# Designing a minibinder for a Clostridium GGDEF domain-containing protein

Target, a GGDEF domain-containing protein from Clostridium: MAIMNNSPNSKPDIKIEKDNTTGIYNKNYIEALLNNRFPHMWLCTLMLIDIDDFKFINENHGKSEGDKVLREVSLILTDMVGELGTVARYEEDMFIIKLPLISKRAGFLFAEKLLNMIERAPIYLKGEKQYITVSIGICTFLKDENRFLTLNQWIKATENALLKAKAHGKNMIVQL

Starting binder, 63 residues: MREERRRERRKRFKRLLAEYKKLREEVEEKGEFTPEIEEKAQEIVRQILEYFDLEEEEEEEEE

Predicted structure:
Amino acid sequence: MAIMNNSPNSKPDIKIEKDNTTGIYNKNYIEALLNNRFPHMWLCTLMLIDIDDFKFINENHGKSEGDKVLREVSLILTDMVGELGTVARYEEDMFIIKLPLISKRAGFLFAEKLLNMIERAPIYLKGEKQYITVSIGICTFLKDENRFLTLNQWIKATENALLKAKAHGKNMIVQL
Amino acid sequence: MREERRRERRKRFKRLLAEYKKLREEVEEKGEFTPEIEEKAQEIVRQILEYFDLEEEEEEEEE
Repeated sequence: MAIMNNSPNSKPDIKIEKDNTTGIYNKNYIEALLNNRFPHMWLCTLMLIDIDDFKFINENHGKSEGDKVLREVSLILTDMVGELGTVARYEEDMFIIKLPLISKRAGFLFAEKLLNMIERAPIYLKGEKQYITVSIGICTFLKDENRFLTLNQWIKATENALLKAKAHGKNMIVQL
Repeated sequence: MREERRRERRKRFKRLLAEYKKLREEVEEKGEFTPEIEEKAQEIVRQILEYFDLEEEEEEEEE
């Protein structure tokens, strides 16, 4: 018995799941995507982006204004990333970006653009102009490098890069 | 002139995105990743980043 698929792209698709606050993909979606693609991956840059002092924003302005910050940041990320990759909300104040075929050097330049665009974008919280910053951790997977044998190793390295950015004063990029 | 310049940059940007998508699909289909493909991907991304720089400059001038 032969099981044939007439469409080259009709494999079971990863279920689309969205974050209700921002409307972008959620953690479940991006983890499923990464698990699906990792065995076949040649080159990809992963970014983890944390909103600096997000807990403080919620405490001072309330959850509604914190949600506004999440929406504004997500719009900047999706506008910049576009068809180059995938943007998802990973945790409460954290976003993840998957950039296939983006090298280590190009990934860093992309992150610099994101960092600067977010820092310069005014956000109005309770009618007052505010500026926020993010911290970014970056790791690039390259198959022939043998740096990351598992997806978990790659994600953890990216998390460590993000933690270093936060520890070094925030509003910066650490690439490992 | 400014509107025509911006319209032409956007057309080029859309072509770059199409080239990037095609390149990514080719890599996934063939299962091959060569230095030539890597260089082409890097060049496409460089030009996309240049597009965002130029759009930012135009926005600042309008302010």

The site combines a hydrophobic stretch of the target (W42, L43, M80, L84, L101, I102, L109, F110) with charged residues such as R37, K113 and R120. The binder meets it with two helices and their connecting loop. Nothing here is measured: every structure is computed, and every outcome comes from a prediction of the interface.

Each mutant is made from, and compared with, the best design so far, called the incumbent.

## Mutant 1

Q: Does swapping E to Q at position 32 gain or lose predicted affinity?

A: Neither; predicted affinity is conserved. Both side chains only graze target W42 from the binder's loop, so the negative charge seems dispensable. The starting design remains the incumbent.

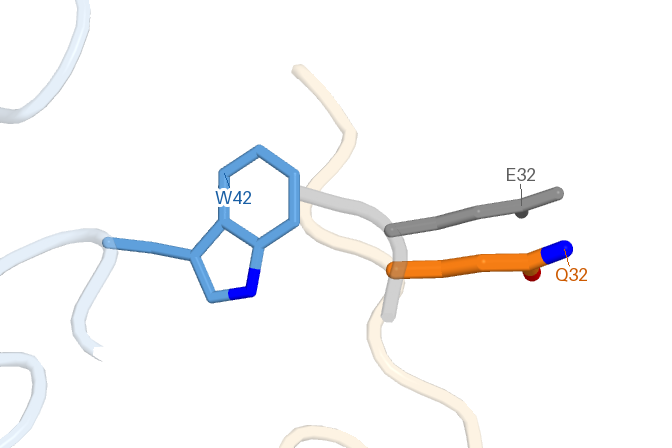
E to Q at position 32 near target W42, with the old side chain gray, the new one orange and target residues blue. The close-ups each come from a single predicted structure, whose polar contacts are dashed; the text goes by what most predictions agree on, which may be fewer bonds.

## Mutant 2

Q: What is your best estimate for E to V at position 28 with F to S at position 33?

A: Binding weakens, by this estimate. In helix 1, valine gives up the salt bridge to target R37. In the loop, serine keeps target W42 but loses the ring's packing on L43 and L101. Lost hydrophobic contact is a plausible cause, though the swaps are not separated. Both are dropped.

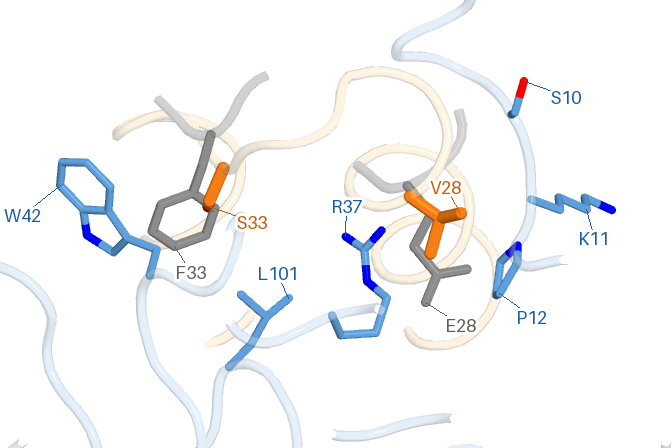
F to S at position 33 and E to V at position 28 with target R37, W42 and L101, the old binder overlaid on the new pose.

## Mutant 3

Q: What's the binding verdict on E to Q at position 28?

A: Indifferent: no real predicted change. The salt bridge to target R37 disappears, and the binder's backbone here hydrogen-bonds to that of target N9. The charge pair appears replaceable, and the incumbent stays.

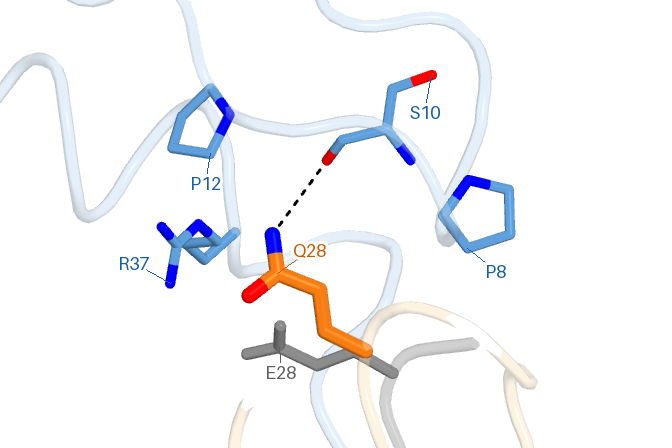
E to Q at position 28, with target P8, S10, P12 and R37.

## Mutant 4

Q: True or false: G to T at position 31 with E to T at position 32 strengthens binding.

A: False; predicted binding is essentially unchanged. Both loop positions skim target W42 before and after, and T31 also brushes target N9. They probably sit too far out for threonine to add much. Neither swap is kept.

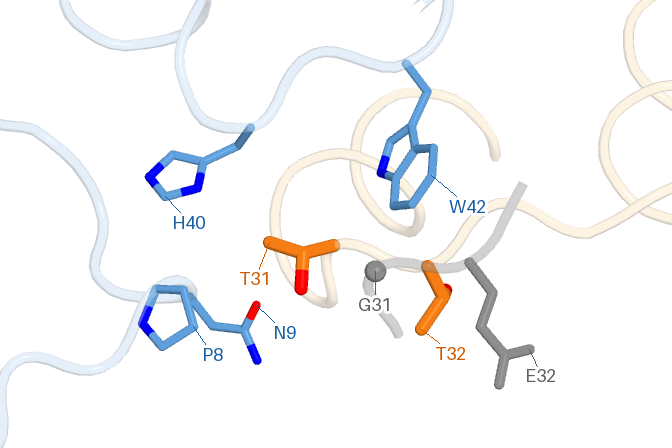
G to T at position 31 and E to T at position 32, near target N9 and W42.

## Mutant 5

Q: Does L to V at position 17 with I to M at position 48 leave affinity intact?

A: No, predicted affinity drops. In helix 1, leucine packs on target E83, which the shorter valine hardly reaches. In helix 2, methionine meets target L84 as isoleucine does, but is more flexible. Either change could be responsible, and both are discarded.

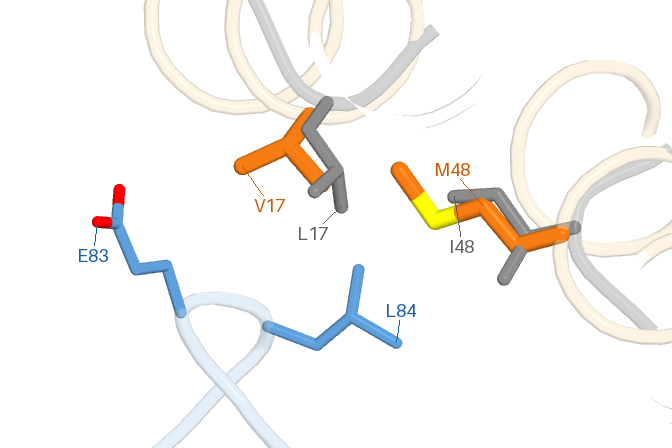
L to V at position 17 and I to M at position 48, with target E83 and L84.

## Mutant 6

Q: Would L to Y at position 49 be considered affinity-maturing?

A: No, it severely erodes predicted affinity. Leucine in helix 2 packs on target L109 and F110, while the mutant cannot be placed reliably on the target at all. A rigid ring with a polar tip may suit this hydrophobic patch poorly. L49 stays.

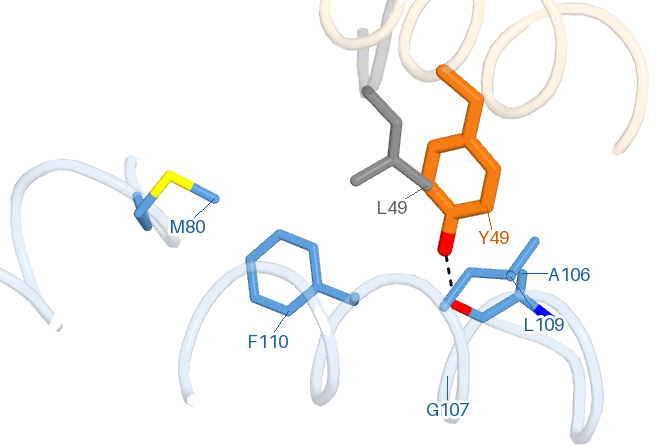
L to Y at position 49, with target M80, A106, L109 and F110.

## Mutant 7

Q: Does F to Y at position 52 gain or lose affinity against the incumbent?

A: Neither; computed affinity holds. This helix 2 ring still packs on target M80, and tyrosine adds packing on target K113 and hydrogen bonds to the backbone of D79 and M80. The cost of taking a hydroxyl out of water may cancel the gain. F52 is retained.

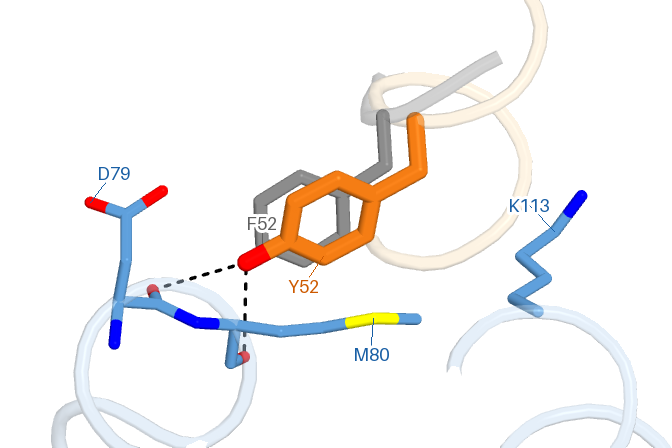
F to Y at position 52, with target D79, M80 and K113.

## Mutant 8

Q: By your best estimate, does I to W at position 48 strengthen, weaken or preserve binding?

A: It weakens it, by this estimate. Tryptophan keeps target L84, reaches V81 and hydrogen-bonds to the M80 backbone, while binder Y20 loses target I102. The added contacts do not explain the decline, though the bulky ring may fit awkwardly. I48 stays.

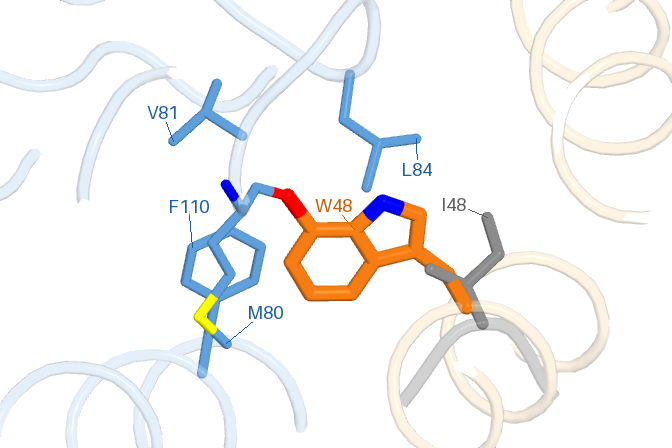
I to W at position 48, with target M80, V81, L84 and F110.

## Mutant 9

Q: What's the verdict on Y to R at position 20?

A: Unfavorable: weaker predicted binding. From helix 1, tyrosine packs on target L84, L101 and I102 and hydrogen-bonds to the P100 backbone. Arginine bonds to the backbone of L84 and P100 but packs only on L84. A flexible, charged chain seems a poor substitute for a ring here, and it is rejected.

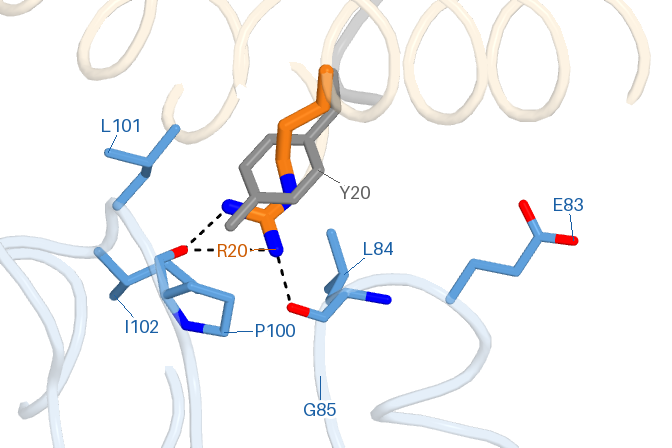
Y to R at position 20, with target L84, P100, L101 and I102.

## Mutant 10

Q: True or false: L to W at position 49 strengthens binding.

A: False; modelled binding gets weaker. Tryptophan keeps target L109 and F110, adds L84 and A106, and hydrogen-bonds to the A106 backbone. Leucine's shape may simply fit better. Size alone cannot be the explanation, since the smaller tyrosine fares worse still. The incumbent stands.

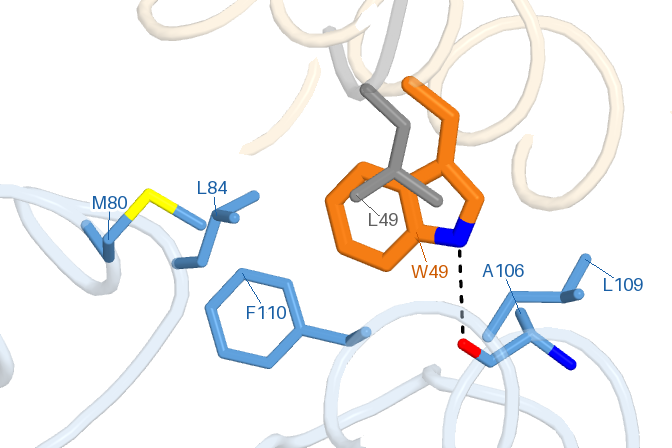
L to W at position 49, with target L84, A106, L109 and F110.

## Mutant 11

Q: Does E to P at position 32 with L to A at position 49 leave affinity intact?

A: No, predicted affinity falls sharply, and no dependable bound structure emerges. Alanine removes most of the side chain that meets target L109 and F110, while proline restricts the loop beside target W42. Earlier mutants make position 49 the likelier cause, but proline is untested alone. Both swaps are dropped.

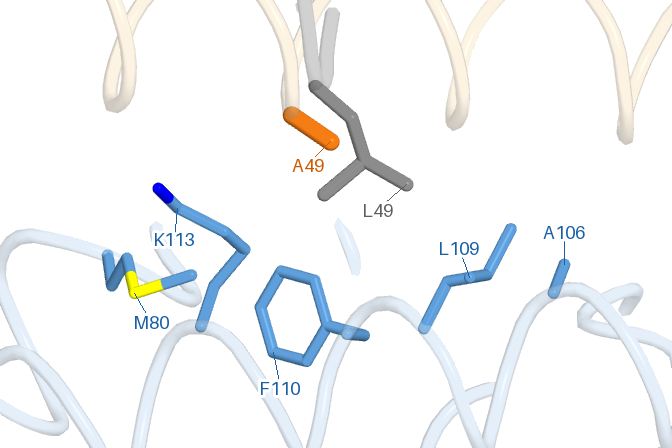
L to A at position 49, with target A106, L109, F110 and K113.

## Mutant 12

Q: Would F to Y at position 33 with V to A at position 45 count as affinity-maturing?

A: No, predicted affinity stays flat. Tyrosine preserves the packing on target W42, L43 and L101. In helix 2, alanine loosens valine's contact with target I102, while binder I48 gains target F110, perhaps compensating. The pair is tolerated but not adopted.

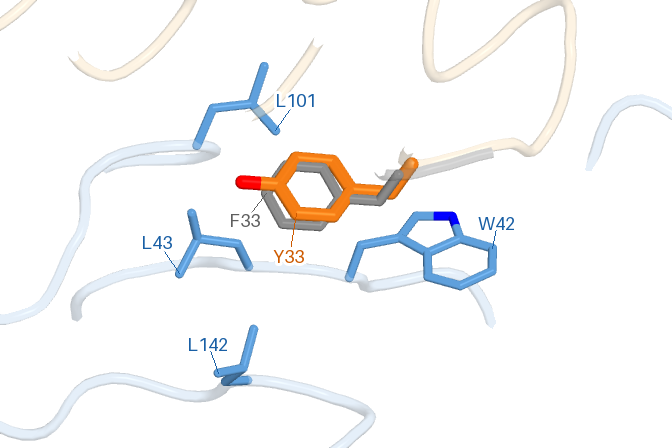
F to Y at position 33, with target W42, L43, L101 and L142.

## Mutant 13

Q: Does E to W at position 28 gain or lose affinity against the incumbent?

A: It gains predicted affinity. In place of the salt bridge to target R37, tryptophan packs on N9, R37 and H40 and hydrogen-bonds to the N9 backbone. Binder K21 also picks up target E83. Because glutamine changes little here, the gain likely comes from the broad ring and not from removing charge. This mutant becomes the incumbent.

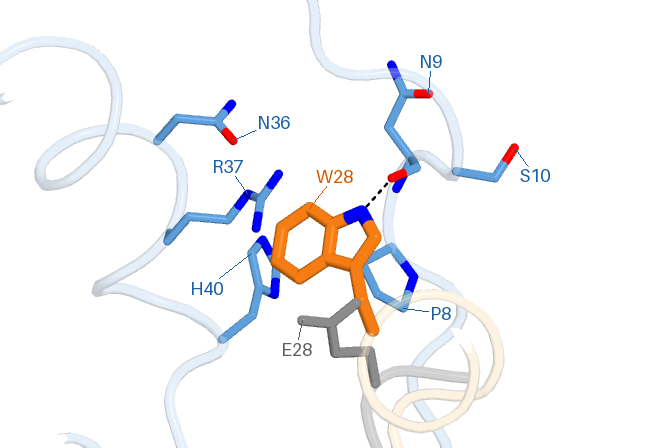
E to W at position 28, with target N9, R37 and H40.

## Mutant 14

Q: What is your best estimate of how D to T at position 53 affects binding?

A: It preserves binding, by this estimate. The salt bridge from helix 2 to target K113 becomes a hydrogen bond, suggesting that a neutral polar partner suffices. The incumbent keeps D53.

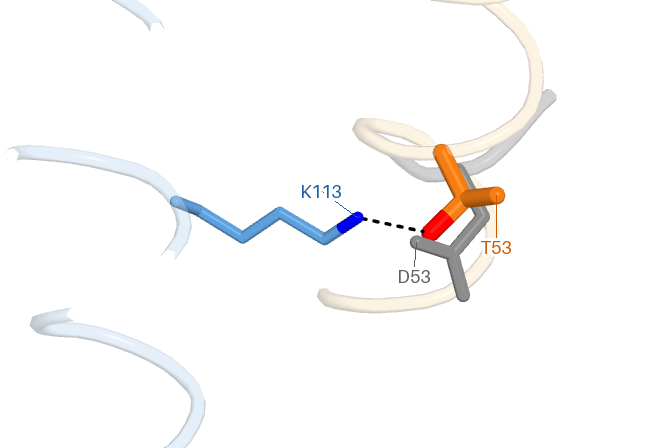
D to T at position 53, with target K113.

## Mutant 15

Q: What's the binding verdict on Y to H at position 20?

A: Favorable: stronger predicted binding. In the incumbent, tyrosine packs on target L84 and hydrogen-bonds to the backbone of P100 and L101. Histidine lacks those bonds but packs on both L84 and L101. A compact ring may sit better than tyrosine or arginine, though several contacts vanish elsewhere and the gain is not fully explained. H20 joins W28 in the new incumbent.

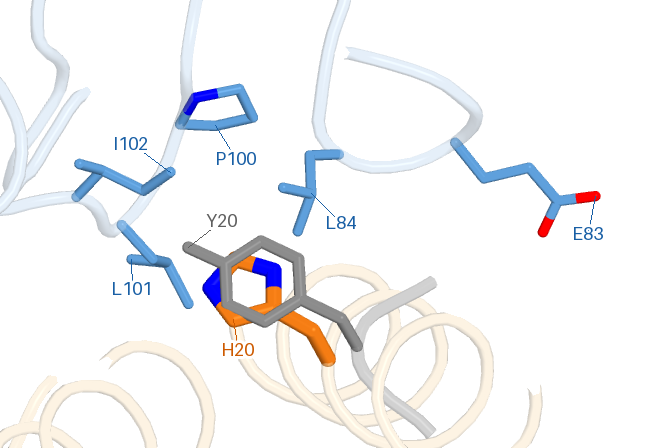
Y to H at position 20, with target L84, P100, L101 and I102.

## Mutant 16

Q: True or false: F to L at position 33 with Q to D at position 42 strengthens binding.

A: True, predicted binding improves. Leucine keeps target W42 and L43 but gives up L101. In helix 2, aspartate hydrogen-bonds to target S103, which the incumbent's glutamine only brushes. Binder H20 gains a bond to the target's L101 backbone, and binder K21 engages target N9. Neither swap can be credited alone, and both are carried forward.

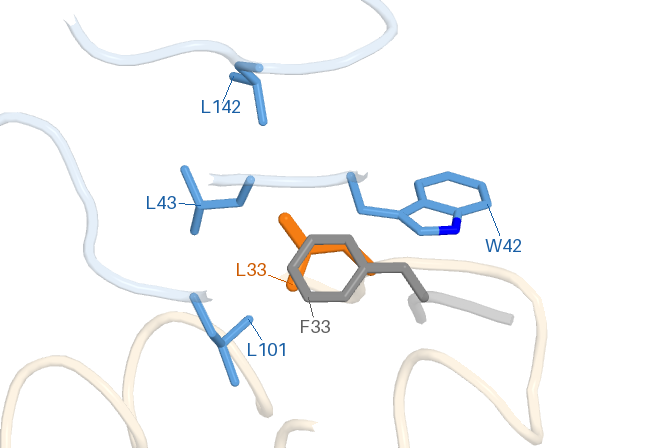
F to L at position 33, with target W42, L43, L101 and L142.

## Mutant 17

Q: Does E to K at position 32 leave affinity intact?

A: Yes, predicted affinity is intact. Glutamate now packs on target W42, and lysine does likewise despite its opposite charge. As with glutamine, charge seems to matter little at this loop position. The incumbent is unchanged.

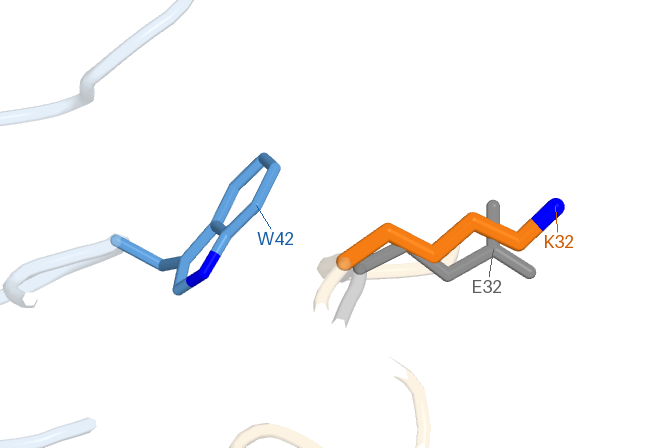
E to K at position 32, with target W42.

## Mutant 18

Q: Would E to L at position 38 with D to T at position 53 be affinity-maturing?

A: No, computed affinity stays level. In helix 2, glutamate packs on target L43 and S103, which leucine only grazes, so its hydrophobicity probably goes unused. Threonine again trades the salt bridge to target K113 for a hydrogen bond. Neither swap is kept.

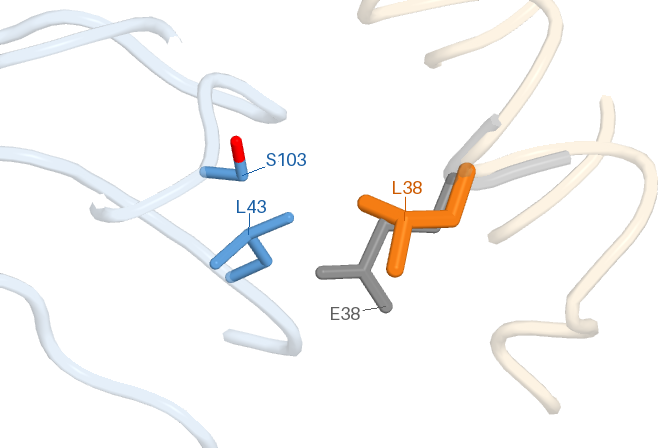
E to L at position 38, with target L43 and S103.

## What this target wants

The best design is mutant 16: MREERRRERRKRFKRLLAEHKKLREEVWEKGELTPEIEEKADEIVRQILEYFDLEEEEEEEEE

It carries Y to H at position 20, E to W at position 28, F to L at position 33 and Q to D at position 42. It is predicted to bind far better than the start, with a confidently modelled interface.

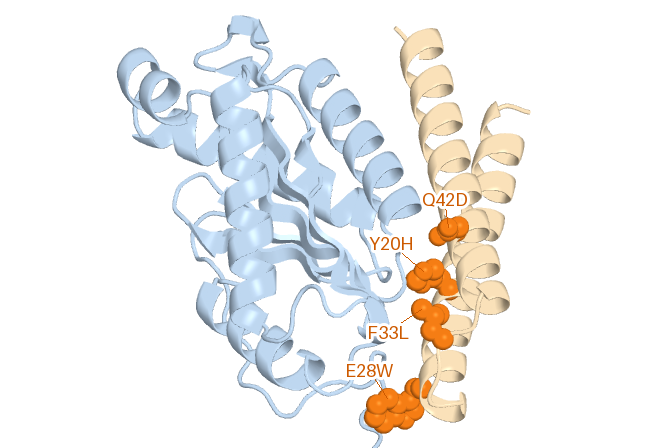
The final complex, with the target pale blue, the binder pale orange and the side chains that differ from the start as orange spheres.

The predictions favor aliphatic side chains in the middle of helix 2: leucine at binder position 49 against target L109 and F110, and isoleucine at 48 against L84. Beside them, position 52 accepts phenylalanine or tyrosine on target M80.

On helix 1, they favor histidine at 20, against target L84 and L101, and tryptophan at 28, which finally rests on target N6, S7, P8 and H40. Loop position 33 seems to need a sizeable hydrophobic side chain for target W42 and L43. Leucine there is favored together with aspartate at 42, which bonds to target S103.

Charge looks more negotiable: position 32 accepts either sign, and 53 can meet target K113 with threonine. The predictions argue against tyrosine or tryptophan at 49, tryptophan at 48 and arginine at 20. Valine at 17, serine at 33 and alanine at 49 are also suspect, although each is tested only alongside another swap.